The target was a DinB-like domain-containing protein from Acidobacteriota. Its binding site was built mostly from two loops and the neighbouring helices, with a hydrophobic patch lying beside several basic side chains.

Target sequence: MTPEIEGYLDQLLSITQDLPGVVADLTDEQFNWQRSPGSWSIAQCLDHLNLTAARFLPAMDAAIAEARRKEMLSPGPFSYPLLERWFVRSQEPPPKIRARALKRFVPRASLSIGEVVPQFIDWQERIGDRLRRADGVDLQRAKHRSPVMALFTWRLGTIFALTLAHERRHLWQARQVRIDPRFPR

Starting nanobody, 124 residues: QVQLQESGGGLVQAGESLRLSCAASGGTSGIEAMGWFRQAPGKEREFVASIVVESGTIYAMDFVKGRFTISRDNSKNTLYLQMNSLKPEDTAVYYCAADYYDPDDPDAPNKVYWGQGTQVTVSS

Modelled complex:
């Protein structure tokens, strides 16, 4: 397995292992609690990740399939354009750019922990599968138009890095809700 | 269908300023982001700056930070690029682009609409 794919799989595992610290032992009321009007609950942070994973997974599949069909194979190492590295960094917590999600990616109100958390875990497994299927692909040459910012085309390695950074961002956001002094106990 | 019309290009001396405009018309309610790209002779089109319509979030390349300012008038659906301290390296055709989401076909990929471009020429 190439070092970069192995590194992404390690990050995905670490993110998944951090999940209980955010969601363990919560009632649905705690899961949906908001610090203020217009801020997201823990539920909304996770449901947002589920909504965006649904858009990114087909992009991963398309980029992998095209790269293998065209025999775009390389063990790396890979390098990425400055714009792409900047976008990845901008997703990492704590957020430095005050950006709101597009309304169509804003999560639904009143979400069930028994629905949202298993869906998130399912998306983690499916992303892991795509990472393993991308092993040996030239992550620098393989690319796809961004499913959420169509002005940009991302290299496959950037798609993976953005996905992981975005998950860290919103799990960090969810953790801020849980550690809030006003969080219901 | 979204249509984009650029204006404000021209010939200027190094160190001078220009303001580009891009008027959007047609079904503009689906526009999620607008941006500027440029293409110098013999080079690939490159990203300059963009703005997210709903949030006002700005993404801009480092080579233009401090010199170029992107903005948008939401009431007129018009995107601007204020270009100050122009250099000969800024000579290019500047393209307006819009990232469009069709709410009536939510599973369709977003579409990109392009303007025809406006020439900016900076002489020393």
């Amino acid at each position: 397995m190439t070092p970069e794919i192995e590194g992404y799989l390690d990050q995905l595992l670490s993110i998944t292992q951090d999940l209980p610290g955010v969601v363990a032992d919560l009632t649905d009321e705690q899961f949906n609690w908001q610090r203020s009007p217009g801020s997201w609950s823990i539920a909304q942070c996770l449901d947002h990740l589920n909504l965006t994973a649904a858009r990114f997974l087909p992009a991963m599949d398309a980029a992998i399939a095209e790269a293998r069909r065209k025999e775009m194979l390389s063990p790396g190492p890979f390098s990425y354009p400055l714009l792409e590295r900047w976008f990845v960094r901008s997703q990492e917590p704590p957020p430095k750019i005050r950006a709101r999600a597009l309304k169509r990616f804003v999560p639904r109100a009143s979400l069930s922990i028994g629905e949202v958390v298993p869906q998130f875990i399912d998306w983690q497994e499916r992303i892991g599968d795509r990472l393993r299927r991308a092993d040996g692909v030239d992550l620098q040459r393989a690319k796809h138009r961004s499913p959420v910012m169509a002005l940009f085309t991302w290299r496959l390695g950037t798609i993976f890095a953005l996905t992981l950074a975005h998950e860290r961002r919103h799990l960090w956001q969810a953790r801020q809700v849980r550690i809030d002094p006003r969080f219901p106990r | 269908q979204v249509q984009l019309q650029e204006s404000g290009g021209g010939l200027v001396q190094a160190g001078e300023s220009l303001r580009l405009s891009c008027a959007a018309s047609g079904g503009t309610s689906g526009i999620e982001a607008m941006g500027w790209f440029r293409q110098a002779p013999g080079k690939e089109r490159e990203f300059v700056a963009s703005i997210v319509v709903e949030s006002g979030t700005i993404y801009a390349m480092d080579f233009v930070k401090g010199r170029f300012t992107i903005s948008r008038d939401n009431s007129k659906n018009t995107l601007y690029l204020q270009m100050n301290s122009l250099k000969p390296e800024d000579t290019a055709v500047y393209y307006c682009a819009a990232d469009y989401y069709d709410p009536d076909d939510p599973d369709a990929p977003n579409k990109v609409y392009w303007g025809q471009g406006t020439q900016v020429t900076v002489s020393s």

All structures and effects on binding described here came from computation, with nothing measured experimentally. Numbering is sequential along each chain, without an antibody scheme.

In the starting model, the binder's framework residues F37 and F47, with Y59 of CDR2, covered target L83, W86, F87, M149, L151 and F152. CDR1 and CDR3 met at target R104, and CDR3 also lay against target A150 and L151.

The first mutant was Y101E in CDR3, where the tyrosine had rested against target R104. In this variant, the binder's predicted hold on the target was weaker than at the start. The glutamate formed a salt bridge with that arginine, but apparently this did not repay the loss of the ring.

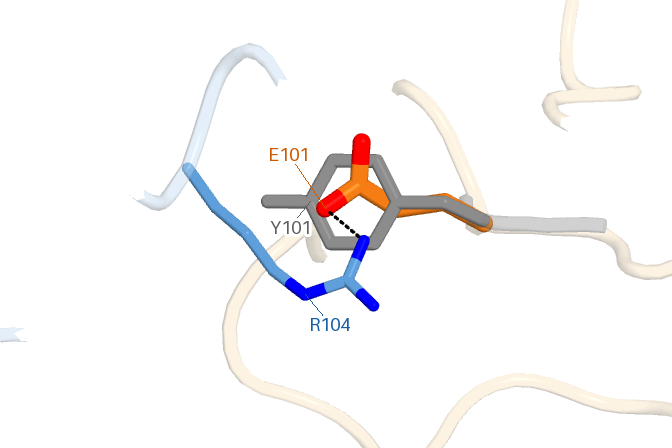
Y101E beside target R104, with the old side chain gray, the new one orange and target residues blue. These views use one predicted model apiece and draw its polar contacts as dashes; the text goes by what most predictions agree on, which may be fewer bonds.

S50D/E54V changed CDR2, where S50 had grazed target L151 and F152, and E54 had lain against target K103, hydrogen bonding to its backbone. This form was predicted to perform far worse than the starting design. No reliable pose emerged. A carboxylate beside hydrophobic residues and a lost hydrogen bond were both plausible costs.

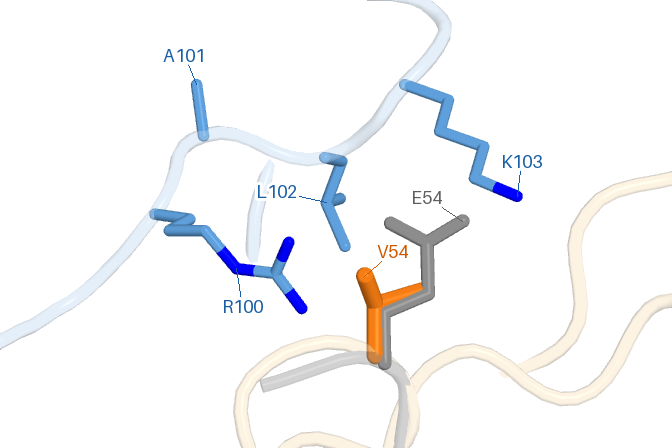
E54V overlaid on the earlier pose, near target R100, A101, L102 and K103.

D99G removed a CDR3 side chain that had contacted target A150 and L151 and hydrogen bonded to the A150 backbone. It rendered the binder more potent in the prediction and became the best design so far. The glycine hardly touched those residues, but binder A33 now reached target L151, M61 reached target W86, and N110 reached target R145, while V112 left target A150. Removing the aspartate probably spared a charge from burial and let the surrounding surface settle.

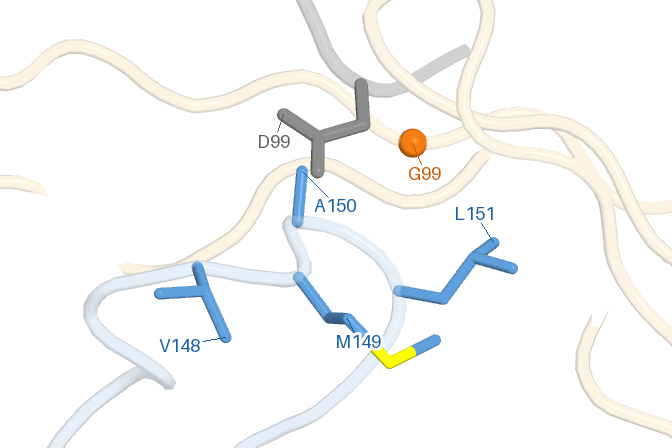
D99G against target V148, M149, A150 and L151.

On that background came E54D/N110E. Binder E54 had been touching target L102 and K103, and N110, in CDR3, target R145 and A150. The modelled hold was stronger, and both substitutions were carried forward. D54 only brushed target R100 and K103, whereas E110 formed salt bridges with target R55 and R104 and leaned on P147. Binder E32 gained packing against target R104, and M61 lost target W86. Pairing with the arginines seemed the likeliest benefit, though this mutant alone could not separate the two changes.

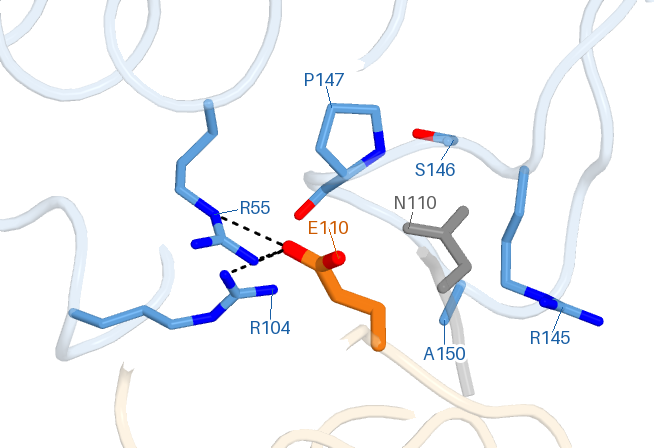
N110E, with the old binder overlaid on the new pose, among target R55, R104, R145 and P147.

E110N restored the asparagine in place of the glutamate bridging target R55 and R104. This form was computed to perform far worse than the best design so far. N110 returned to target R145 and A150 and hydrogen bonded to the F152 backbone, while binder E32 lost its packing on target R104. Since D54 was retained, this pointed to the charge at position 110 as a real contributor in the model.

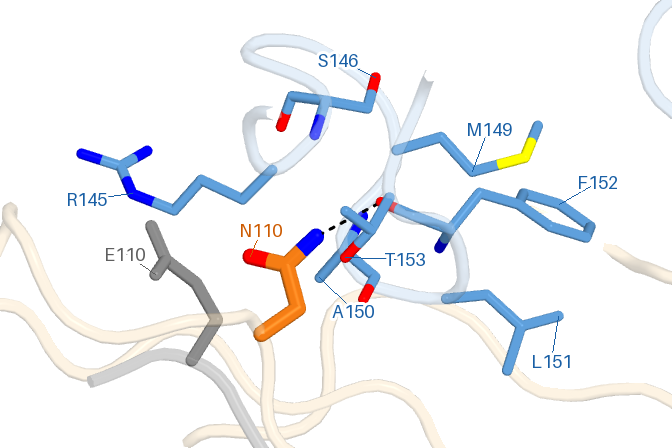
E110N, with the old binder overlaid on the new pose, near target R145, A150 and F152.

Y101D/V112L replaced the tyrosine on target R104 and a CDR3 valine lying against target R145 and L151. The pair rendered the binder much less potent in the prediction, with no dependable pose. Loss of the ring would fit the Y101E result, but the larger leucine may also have interfered.

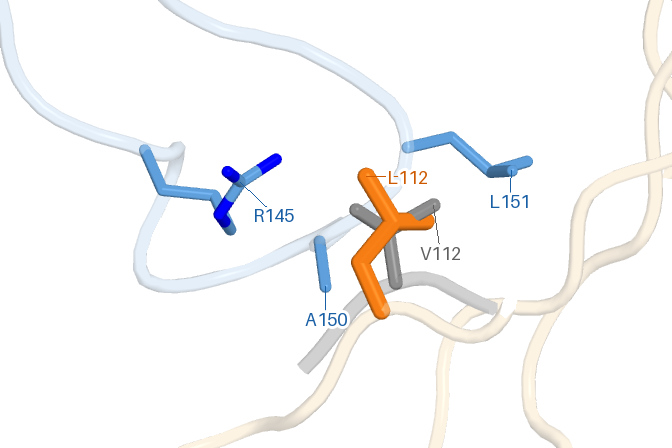
V112L beside target R145, A150 and L151.

E110N/K111E exchanged the glutamate paired with target R55 and R104, along with a lysine that skimmed target R145 and A150. The predicted hold was far weaker. N110 made backbone-mediated hydrogen bonds with target R145, S146 and P147 and touched A150, E111 remained peripheral, and binder E32 again lost packing on target R104. An acid one position along evidently could not replace the missing salt bridges.

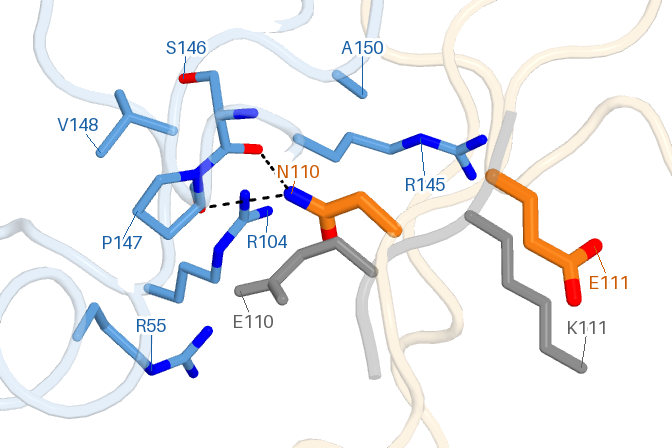
E110N/K111E among target R55, R104, R145, S146, P147 and A150.

G35P altered a glycine at the end of CDR1 that only just reached target L151. This form was predicted to perform far worse than the best design so far, and could not be placed with confidence. Proline may have distorted the strand beneath the binding face.

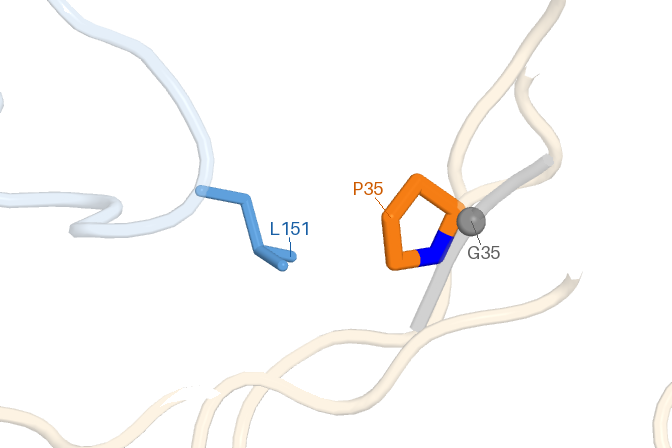
G35P next to target L151.

E110W/K111Q put an indole where the glutamate had engaged target R55, R104 and P147, and neutralized the lysine near target R145 and A150. It rendered the binder much less potent by computation. The pose was uncertain, but tryptophan could form no salt bridge, and its bulk may have added to the cost.

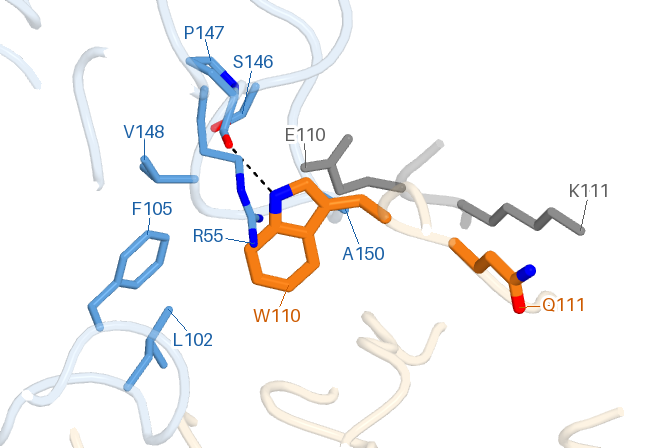
E110W/K111Q near target R55, L102, F105 and P147.

D54A trimmed the CDR2 aspartate that lightly touched target R100 and K103. The modelled hold was far weaker. The alanine had no persistent contact, and binder V112 regained target A150. These small changes did not explain so large a drop, although longer-range attraction between the aspartate and the basic loop might.

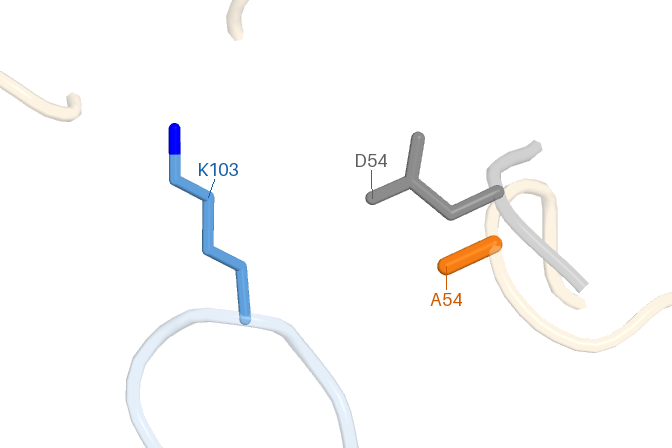
D54A beside target K103.

K111Y placed an aromatic ring where the CDR3 lysine had made only glancing contact with target R145 and A150. This form was predicted to perform far worse than the best design so far and gave no trustworthy pose. The contacts offered no clear reason; perhaps the lysine helped to shape this acidic binder loop.

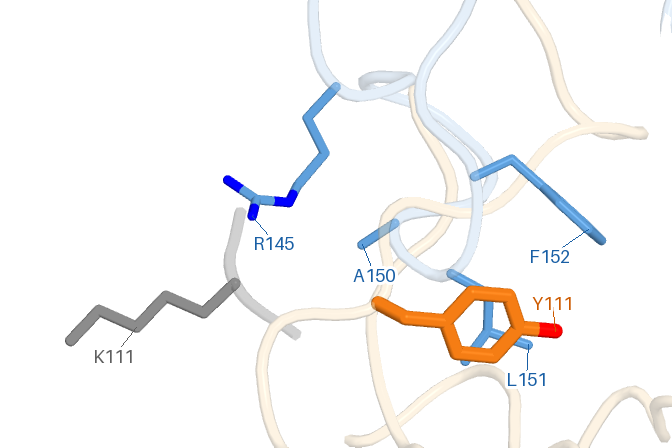
K111Y overlaid on the earlier pose, near target R145, A150, L151 and F152.

E32F/G35A changed CDR1, where E32 had contacted target L102 and formed a salt bridge with R104, and G35 sat at the edge of target L151. The pair made the binder far less potent in the model, leaving its placement unresolved. Either the lost charge pair or crowding by the added atoms could have been responsible.

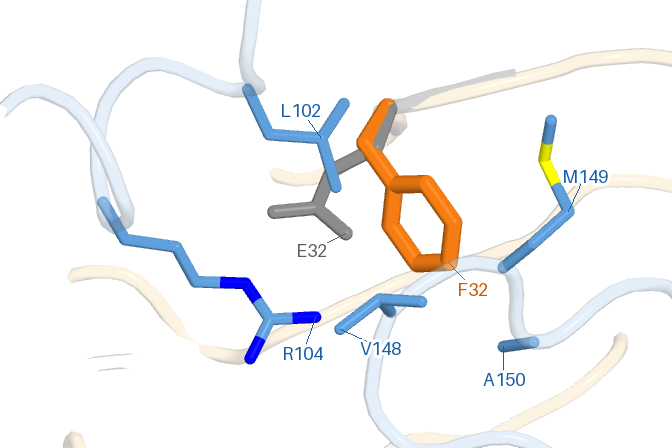
E32F overlaid on the earlier pose, among target L102, R104, V148, M149 and A150.

In T57N/A98P, the CDR2 threonine had rested on target A99, and the CDR3 alanine had scarcely met target L151. The predicted hold was much weaker, with no convincing pose. A proline at the base of CDR3 might have redirected the loop, though its effect was not separated from that of T57N.

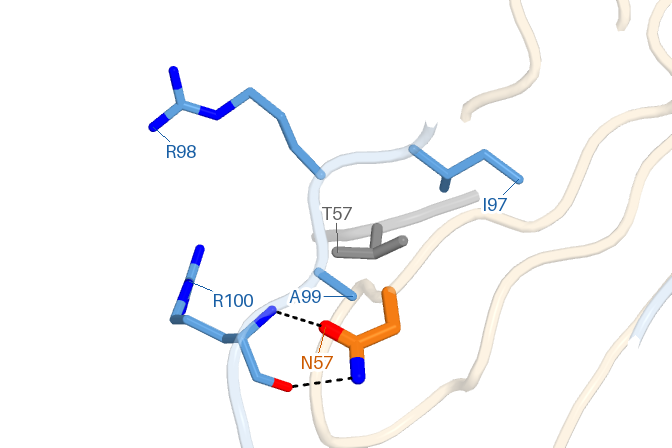
T57N beside target I97, R98, A99 and R100.

Y101L swapped the ring lying on target R104 for an aliphatic side chain. This form was computed to perform far worse than the best design so far, and no reliable complex was obtained. Hydrophobicity alone thus seemed insufficient, perhaps because a flat ring suits the arginine's planar guanidinium group better.

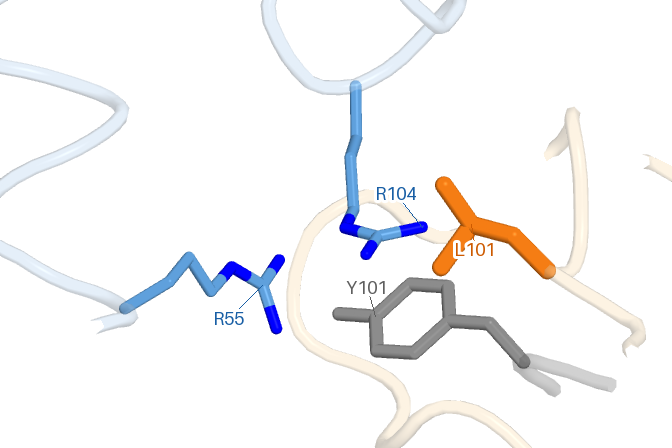
Y101L near target R55 and R104.

G99S/Y101E replaced the same tyrosine together with the glycine bordering target A150 and L151. It rendered the binder much less potent in the prediction. S99 touched target L151, and E101 bridged target R55 and R104, but binder E110 lost its own bridge to R55 and E32 its packing on R104. Binder A33 shifted from target L151 to M149, while F37 and V112 picked up target L151 and A150, respectively. The new acid may simply have competed for arginines that already had partners.

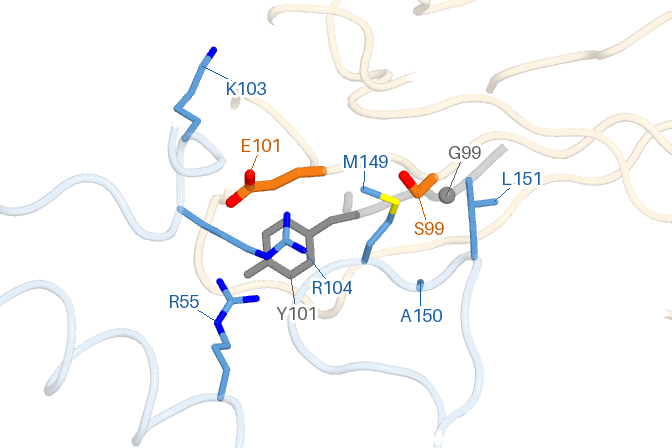
G99S/Y101E among target R55, R104, M149, A150 and L151.

G99D/D104N replaced the glycine near target A150 and L151 and a CDR3 aspartate with no lasting target contact. The computed hold was far weaker, and the pose was undetermined. The earlier D99G result cast suspicion on position 99, without excluding an effect of D104N.

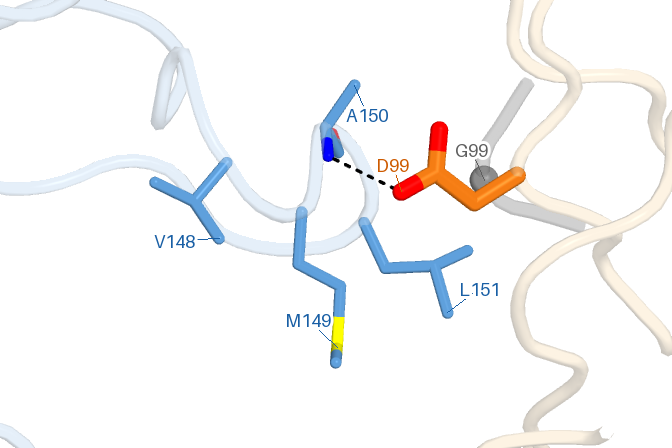
G99D, from G99D/D104N, against target V148, M149, A150 and L151.

G99D was then made alone, at the same glycine beside target A150 and L151. This form was predicted to perform far worse than the best design so far. The aspartate recovered its hydrogen bond to the target A150 backbone and contacted M149 through L151. Binder F37 gained target L151 and V112 gained target A150, but A33 lost target L151 and E110 lost target P147. The added contacts apparently could not offset pressing a carboxylate against a hydrophobic loop.

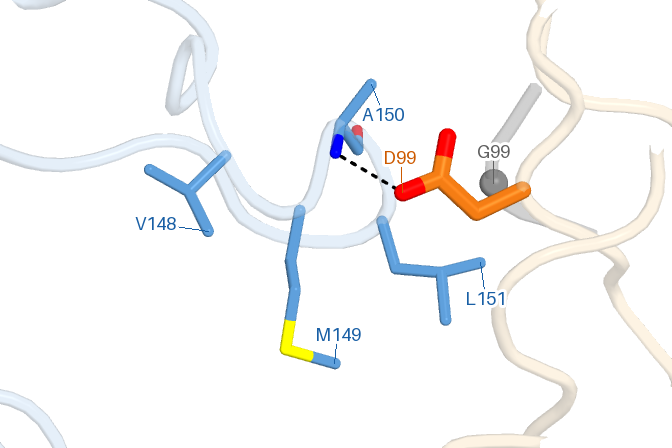
G99D alone against target V148, M149, A150 and L151.

P106D/V112S changed a CDR3 proline that grazed target R55 and the valine against target R145 and L151. The pair rendered the binder more potent in the prediction and was kept. S112 hydrogen bonded to target R145, D106 made no stable contact, and binder E110 gave up its bridge to target R104. A polar partner for R145 or extra negative charge near the basic site could each have helped, but neither substitution was tested alone.

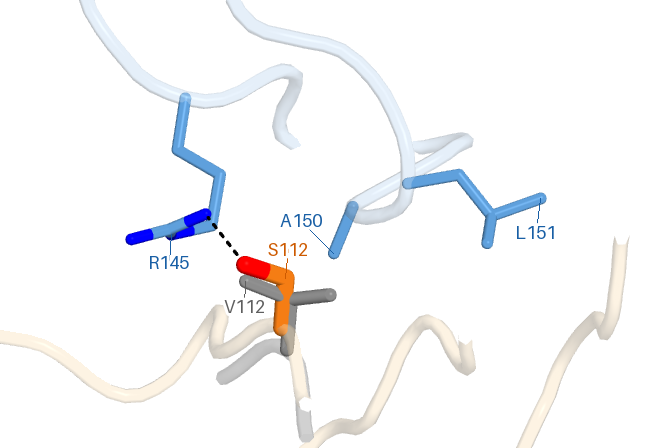
V112S beside target R145, A150 and L151.

The best design overall was therefore E54D/D99G/P106D/N110E/V112S, predicted to bind far better than the starting nanobody, with a confidently modelled interface.

Final sequence: QVQLQESGGGLVQAGESLRLSCAASGGTSGIEAMGWFRQAPGKEREFVASIVVDSGTIYAMDFVKGRFTISRDNSKNTLYLQMNSLKPEDTAVYYCAAGYYDPDDDDAPEKSYWGQGTQVTVSS

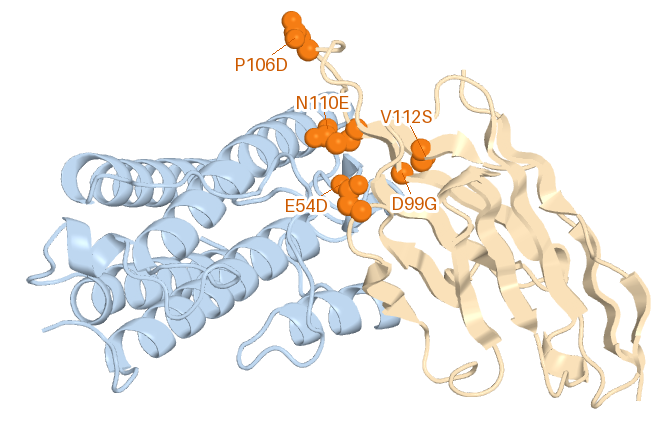
The whole final complex, with the target pale blue, the binder pale orange and side chains that differ from the start as orange spheres.

Taken together, the predictions favored a binder that covered the target's hydrophobic patch with aromatic rings and met its arginines with well-placed acids. In the final model, binder F37 and F47 lay on target F152, F47 also on L83, and Y59 on target W86, F87, I97 and M149, though none of these three was varied. Binder A33 and T57 added small contacts with target M149 and A99, respectively. On the basic side, the clearest preference was for glutamate at binder position 110, which ended up paired with target R55 and against R145 and P147. Target R104 was served by binder E32 and the ring of Y101.

The models also favored glycine at binder position 99, aspartate over alanine at 54, lysine left at 111, and D106 with S112 as a pair. They disfavored an acid against target A150 and L151, and an acidic or aliphatic replacement for binder Y101. Proline at binder position 35 fared poorly, as did the mutant carrying one at 98. Negative charge appeared most useful where it faced a basic target residue and stayed clear of the hydrophobic loop.